# Substitutions in a minibinder against a response regulator receiver protein

The starting design was a 90-residue minibinder that laid its β-strands against the helices of its target, a response regulator receiver protein.

Target sequence: MKKYDFLILGKNQSILEILIRLVNANENWNAVGFNHEKLAQDYFLENKPDFVLLSSGIEKNIEEEFTEFCLKIHPDVEVIEHFGGGSGLLQSEILDRLYKKGKL

Starting design: MPQKLVTDLYRNGELIYSNEEDAEDSFAEYKGKYPVQFDGSIIILIYRMGDNEFKVEFKMENGIPRVTRTEEIKKGKEDIILRVYNADEQ

The predicted pose of the binder on its target:
Amino acid sequence: MKKYDFLILGKNQSILEILIRLVNANENWNAVGFNHEKLAQDYFLENKPDFVLLSSGIEKNIEEEFTEFCLKIHPDVEVIEHFGGGSGLLQSEILDRLYKKGKL
Amino acid sequence: MPQKLVTDLYRNGELIYSNEEDAEDSFAEYKGKYPVQFDGSIIILIYRMGDNEFKVEFKMENGIPRVTRTEEIKKGKEDIILRVYNADEQ
């Protein structure tokens, strides 16, 4: 059963698809992704995911505005910016956030 | 044989997380903000779990990463062990 929902925003479609697949490979995690911030905002409003993952290639002002938007609506959301290193580093960031929250 | 990487996380001797992934997906986006050291075909990543830190070294072979070394570089208060390894190694 899925326990955590992820929203992924990324401007490079091929990278976005890889990230979605990597997260969804874990049986407890569910990810949806968008390549445009407006669509991601609409999804966030309707679903209030546990994590927001911001892929590289997003302009800093857009990252800041999107993060502020998410935190105003869902202050407990974990926003993870700029991950690289594929699934290994992605997993490390997600797990560290869960560890710090006492959820591991 | 397909190349796969495994990430295992132990807490106080108990395996609490395990994931297997295709190795070719592992570095699809490595331009992130994390410390990445690149020396020819060698890539070094620092993995953190609270106050624990682990250095994992990879060698790129034909565009595919293989783990060459894992080292605990900072020991935190809780007994946390992170292992990243090539699925085909015993």

Nothing was measured in the laboratory; all structures and binding effects are computed predictions.

On the binder's strands, Tyr17, Tyr47 and Met49 covered the target helix that includes Gly88, Gln91, Ser92, Leu95 and Asp96. To one side, the binder's first helix met target Ile15 and Ile18, and binder Asp25 formed a salt bridge with target Arg21. To the other, binder Glu78 and Ile16 reached target Tyr99 and Leu104, respectively.

## 1. M49W

Binder Met49, on the third strand, rested against target Leu95 and Asp96. Following M49W, the binder was predicted to bind more weakly than the starting design. It could not be placed reliably on the target, but a rigid indole may be too bulky for a site that suited flexible methionine.

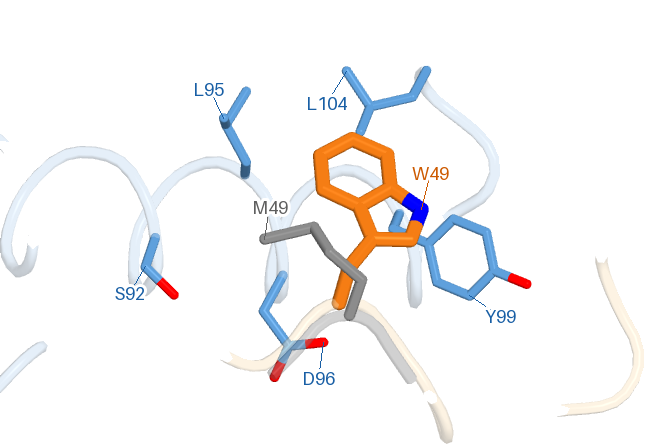
M49W laid onto the earlier pose, with the old side chain gray, the new one orange, and target Ser92, Leu95, Asp96 and Tyr99 blue. Throughout, dashed lines are the polar contacts of just the one model drawn; the text goes by what most predictions agree on, which may be fewer bonds.

## 2. Y17L

Binder Tyr17, on the second strand, hydrogen-bonded to target Asn26 and Gln91 and lay against Trp29, Gln91 and Leu95. When Y17L was applied, binding was expected to weaken. No dependable pose emerged. Leucine keeps some hydrophobic surface, but the site probably also needs tyrosine's flat ring or its hydroxyl.

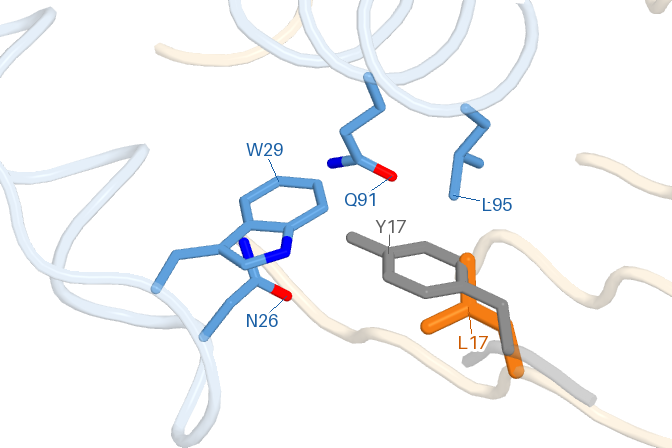
Y17L overlaid on the earlier pose, beside target Asn26, Trp29, Gln91 and Leu95.

## 3. M49Y

This design put tyrosine in place of the binder methionine that touched target Leu95 and Asp96. Predicted binding after M49Y was about unchanged, so the starting design was retained.

The binder shifted, with Tyr49 lying against target Ser92 and Asp96 and hydrogen-bonding to the latter. Binder Thr7 and Leu9 gained contact with target Leu89, while binder Arg11, Tyr17 and Asn19 lost contacts with target Leu104, Trp29 and Gln91, respectively. These gains and losses may have cancelled out.

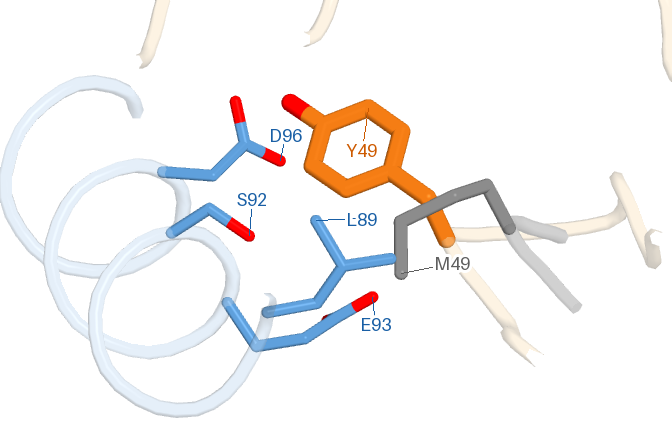
M49Y with the old binder laid onto the new pose, near target Leu89, Ser92, Glu93 and Asp96.

## 4. Y47Q

Binder Tyr47, on the third strand, covered target Gly88 and Ser92. Following Y47Q, modelled binding was weaker and the binder's placement uncertain. Such small target residues leave a shallow patch on the helix, which a broad ring may have filled better than glutamine in this design.

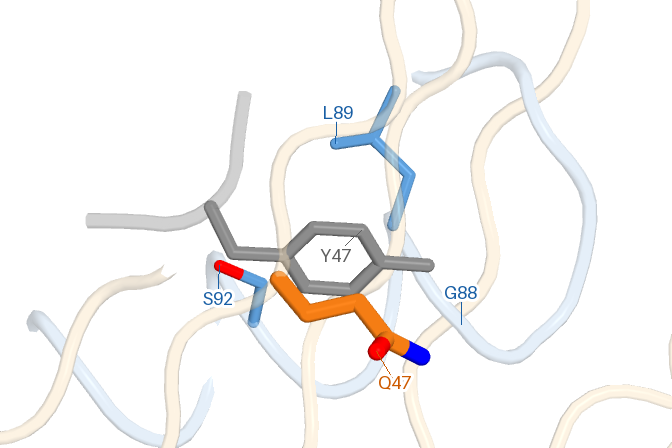
Y47Q superimposed on the earlier pose, with target Gly88, Leu89 and Ser92.

## 5. G50E

Binder Gly50, in a loop, hydrogen-bonded through its backbone to target Asp96. With G50E applied, binding was predicted to weaken, and the new contacts could not be established. Glutamate may be repelled by the aspartate, or may disfavor a backbone shape that glycine adopts easily.

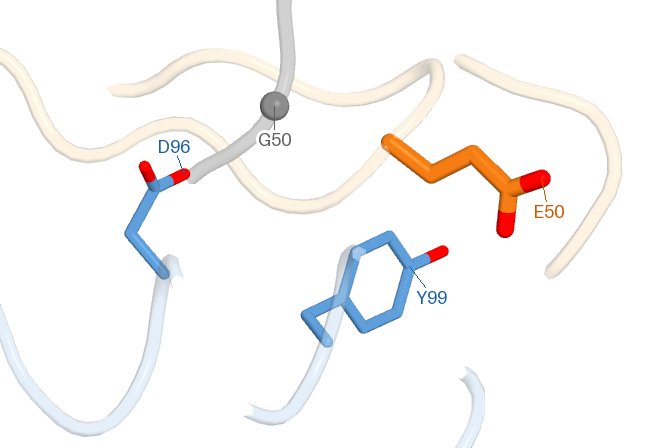
G50E beside target Asp96 and Tyr99.

## 6. Y17R

Arginine replaced binder Tyr17, which sat among target Asn26, Trp29, Gln91 and Leu95. Computed binding after Y17R was greatly reduced, with no trustworthy pose. Arginine can donate hydrogen bonds, but its charge is probably costly to bury against tryptophan and leucine, which could explain why it fared worse than Y17L.

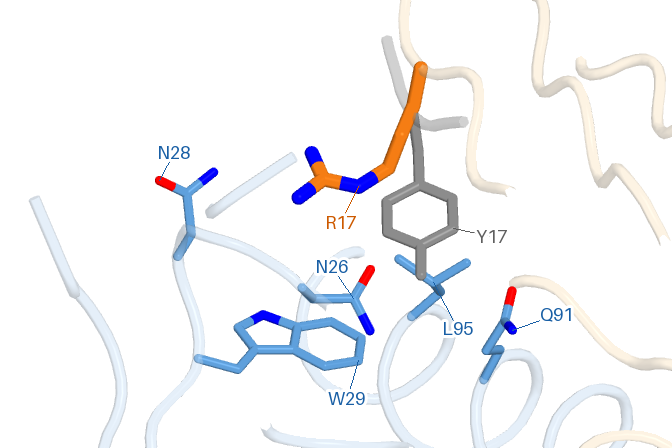
Y17R on the earlier pose, among target Asn26, Asn28, Trp29, Gln91 and Leu95.

## 7. M49I and E78L

Binder Met49 touched target Leu95 and Asp96, while binder Glu78, in a loop, leaned on target Tyr99 and hydrogen-bonded to it. Following M49I and E78L, the binder was predicted to bind more weakly, leaving the starting design still ahead.

The pose was unresolved. Branched isoleucine may lack methionine's reach, and a leucine side chain cannot hydrogen-bond, but neither substitution was tested alone.

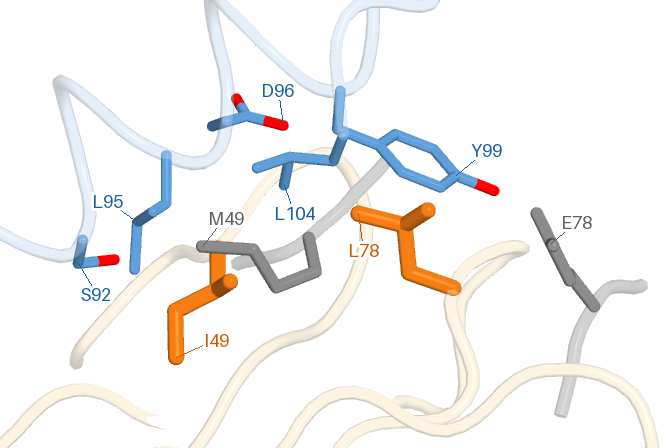
M49I and E78L overlaid on the earlier pose, near target Leu95, Asp96 and Tyr99.

## 8. E21V

Binder Glu21, on the second strand, touched and hydrogen-bonded to target Ser87. When E21V was applied, binding was expected to strengthen, and this became the best design so far.

Val21 still touched target Ser87 and also met Leu22. Binder Ser26 gained a backbone hydrogen bond with target Ser87, while binder Asn19 and Tyr34 lost their packing against target Gln91 and Phe83, respectively. A small hydrophobic side chain probably suits the neighborhood of target Leu22 better than a carboxylate does.

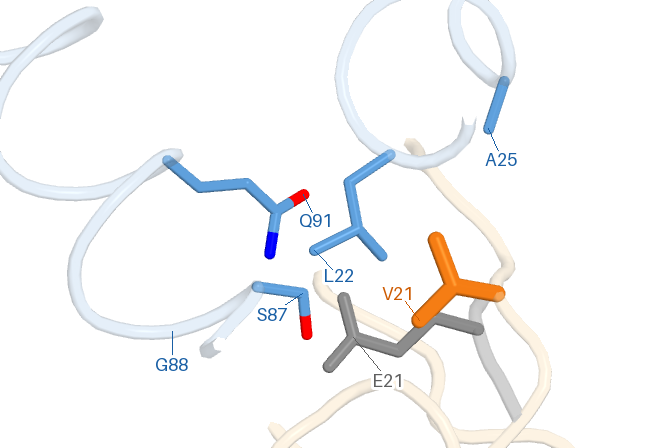
E21V with target Leu22, Ala25, Ser87, Gly88 and Gln91.

## 9. R48Q

In the E21V design, binder Arg48 on the third strand made a backbone hydrogen bond to target Ser92. Predicted binding after R48Q was reduced, so arginine stayed. Gln48 only grazed target Ser92 and Asp96. Glutamine has the same backbone groups, so the contacts offer little explanation, though losing a positive charge near target Asp96 may have mattered.

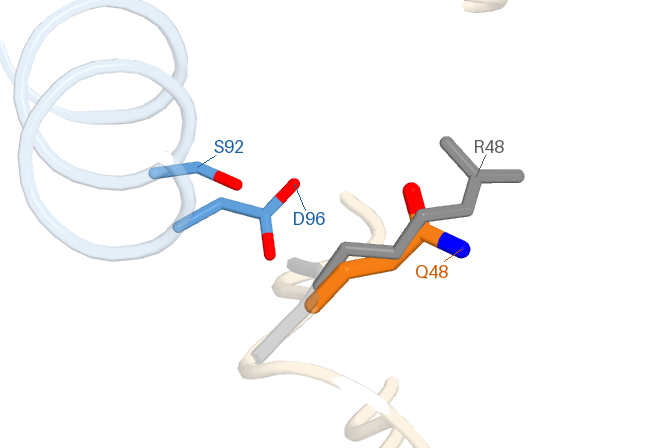
R48Q next to target Ser92 and Asp96.

## 10. I16P and Y47H

Binder Ile16, on the second strand, contacted target Leu104, and binder Tyr47 covered target Gly88 and Ser92. Following I16P and Y47H, modelled binding was far weaker than for the E21V design, and no reliable arrangement was found. Proline lacks a backbone NH and may have disrupted the strand, while histidine offers a smaller, more polar ring. Their effects could not be separated.

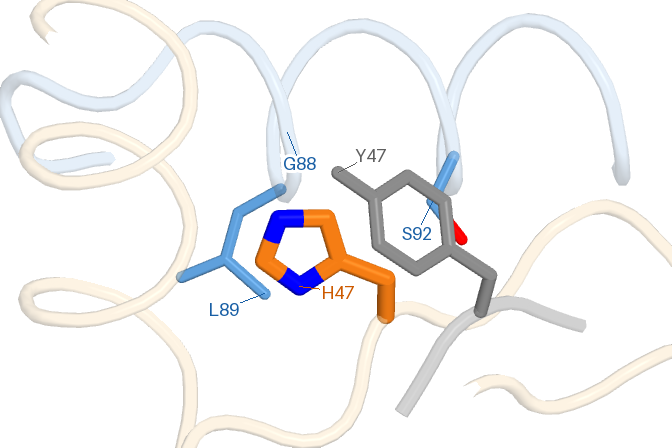
Y47H laid onto the earlier pose, facing target Gly88, Leu89 and Ser92.

## 11. M49W

With Val21 in place, binder Met49 lay against target Leu95 and Tyr99. When M49W was applied here, binding was predicted to weaken sharply, and the pose was undetermined. As in design 1, the fused rings may have been too large, although tyrosine's single ring had been accommodated with a shift.

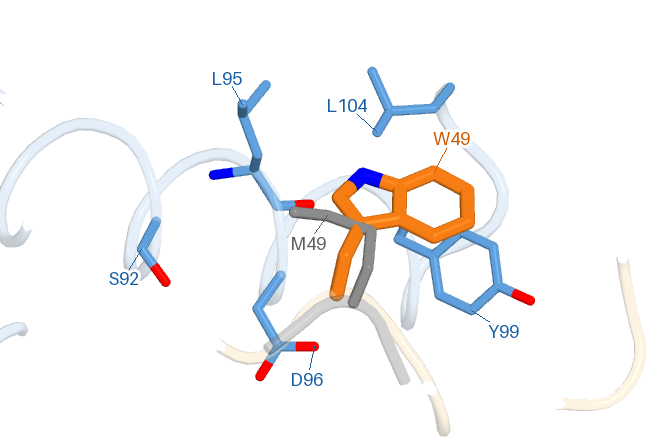
M49W superimposed on the earlier pose, with target Ser92, Leu95, Asp96, Tyr99 and Leu104.

## 12. Y34H

Binder Tyr34, in a loop, touched target Gly84 and Leu89. Computed binding after Y34H was essentially unchanged, and the E21V design remained the best so far.

His34 made no lasting contact with the target. Binder Tyr47 left target Gly88 and hydrogen-bonded to Gln91, while binder Ser26 and Arg48 lost backbone hydrogen bonds to target Gly86 and Ser92, respectively. Either the original ring contributed little or the rearrangement compensated for it.

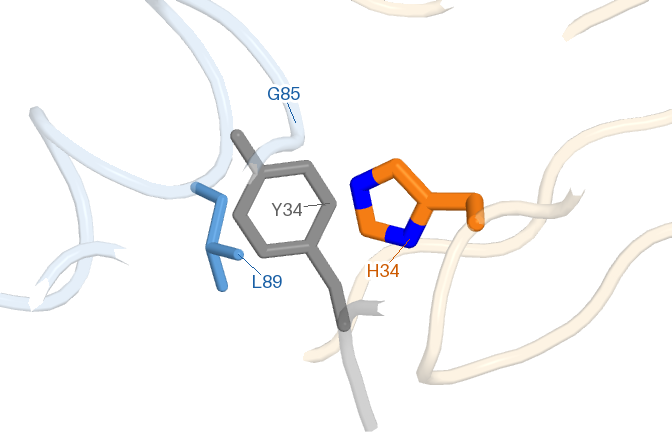
Y34H with the old binder overlaid on the new pose, near target Gly85 and Leu89.

## 13. S26M and Y47Q

Binder Ser26, in a loop, made backbone hydrogen bonds with target Gly86 and Ser87 and a side-chain bond to Ser87. Binder Tyr47 rested on target Gly88 and Ser92. Following S26M and Y47Q, the binder was predicted to bind more strongly, and both were carried forward with E21V.

Met26 settled against target Gly88, and binder Gln47 hydrogen-bonded to the backbone and side chain of target Ser92. Binder Asp25 and Phe27 gained backbone hydrogen bonds to target Ser87, and the phenylalanine also reached target Gly88. Binder Tyr34 lost contact with target Leu89, and binder Arg48 its bond to target Ser92.

Y47Q alone had lowered predicted binding in the starting design. Here the loop may have taken over covering target Gly88, making glutamine useful as a polar partner. However, Val21 was also present and S26M was never tried alone, so the gain belongs to the pair.

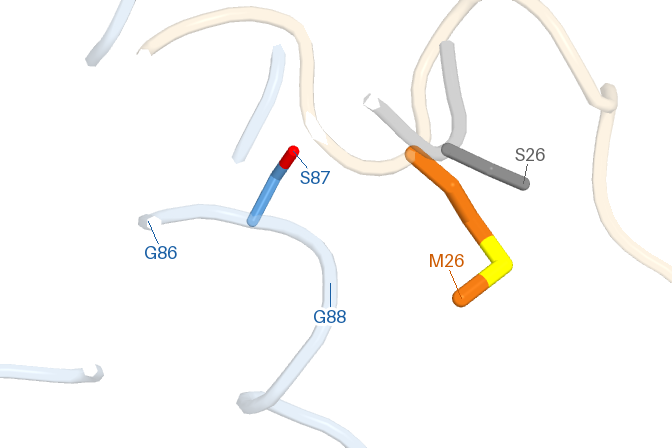
S26M alongside target Gly86, Ser87 and Gly88.

## 14. E20L

Binder Glu20, on the second strand, only brushed target Ala25. With E20L applied, binding was expected to fall far below that of the best design so far. No convincing pose resulted, and the faint original contact does not explain so large a loss. The cause may lie in the binder's own fold or charge.

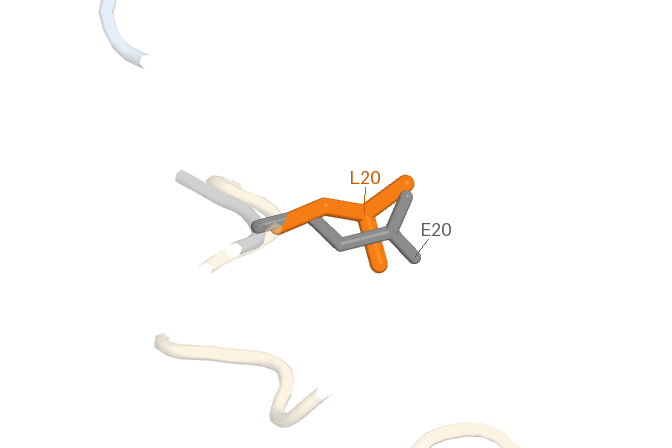
E20L on the earlier pose, with no target residue close enough to draw.

## 15. G32E

Binder Gly32, in the first helix, had no consistent contact with the target. Predicted binding after G32E was greatly improved, making this the best design so far.

Glu32 hydrogen-bonded to target Asn12 and lay against Ile15, although binder Phe27 lost its backbone bond to target Ser87. Glutamate probably suits this spot because its methylene groups can cover the isoleucine while its carboxylate reaches the asparagine. Replacing glycine may also have steadied the helix.

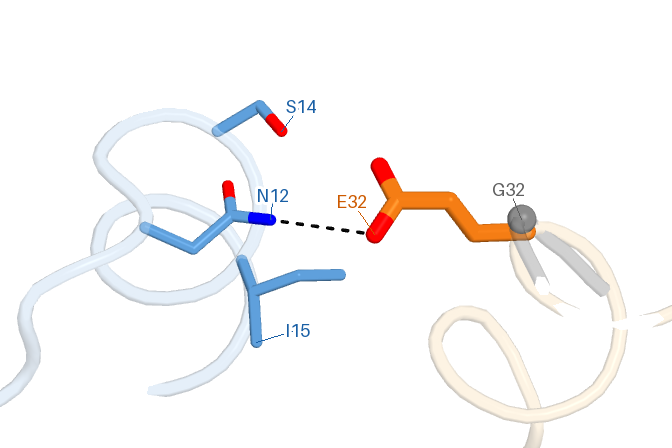
G32E with target Asn12, Ser14 and Ile15.

## 16. T7S and E32F

Binder Thr7, on the first strand, touched and hydrogen-bonded to target Gln91, while binder Glu32 engaged target Asn12 and Ile15. Following T7S and E32F, modelled binding was much weaker, and neither was kept. The binder had no well-defined position. Phenylalanine cannot replace glutamate's hydrogen bond, and serine lacks threonine's methyl group and favors strands less, so either or both could be responsible.

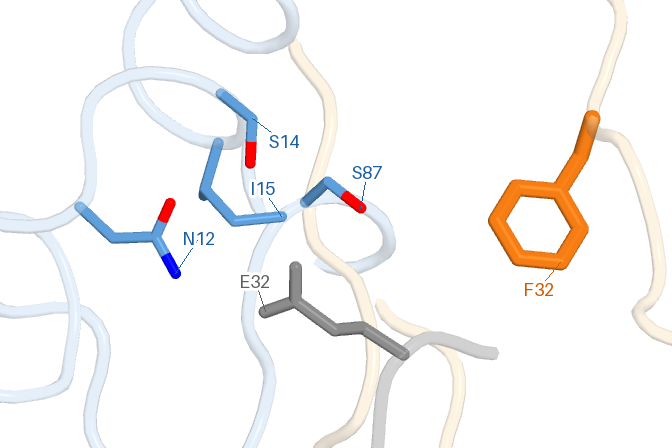
E32F overlaid on the earlier pose, near target Asn12, Ser14, Ile15 and Ser87.

## The best design and what the target favors

Design 15 was the best overall, carrying E21V, S26M, G32E and Y47Q. It was predicted to bind far better than the starting design, and its interface was modelled with confidence.

Final design: MPQKLVTDLYRNGELIYSNEVDAEDMFAEYKEKYPVQFDGSIIILIQRMGDNEFKVEFKMENGIPRVTRTEEIKKGKEDIILRVYNADEQ

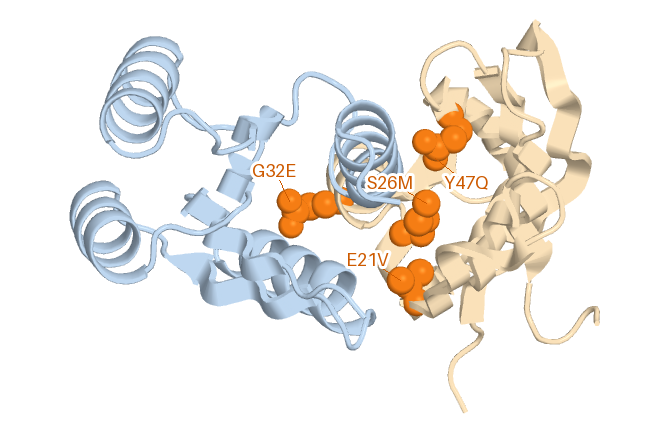
The whole final complex, with the target pale blue, the binder pale orange and the side chains that differ from the start as orange spheres.

At the center of the interface, the predictions favored tyrosine at binder position 17, offering a ring to target Trp29 and Leu95 and a hydroxyl to Gln91. They favored flexible methionine at binder position 49 against target Leu95 and Tyr99, with tyrosine tolerated, and glycine at position 50 beside target Asp96.

Toward the target's N-terminal helix, they favored a small hydrophobic residue at binder position 21 for target Leu22, and glutamate at position 32 for target Asn12 and Ile15. Around target Ser87, Gly88 and Ser92, they favored backbone hydrogen bonds from the binder's loop, with Met26 and Gln47 introduced together. The ring of binder Tyr34 appeared replaceable.

On the binder, the predictions argued against leucine or arginine at 17, leucine at 20, glutamine at 48, tryptophan at 49, glutamate at 50, and glutamine at 47 as a lone change to the starting design. M49I with E78L, I16P with Y47H, and T7S with E32F were also disfavored, though each was assessed only as a pair.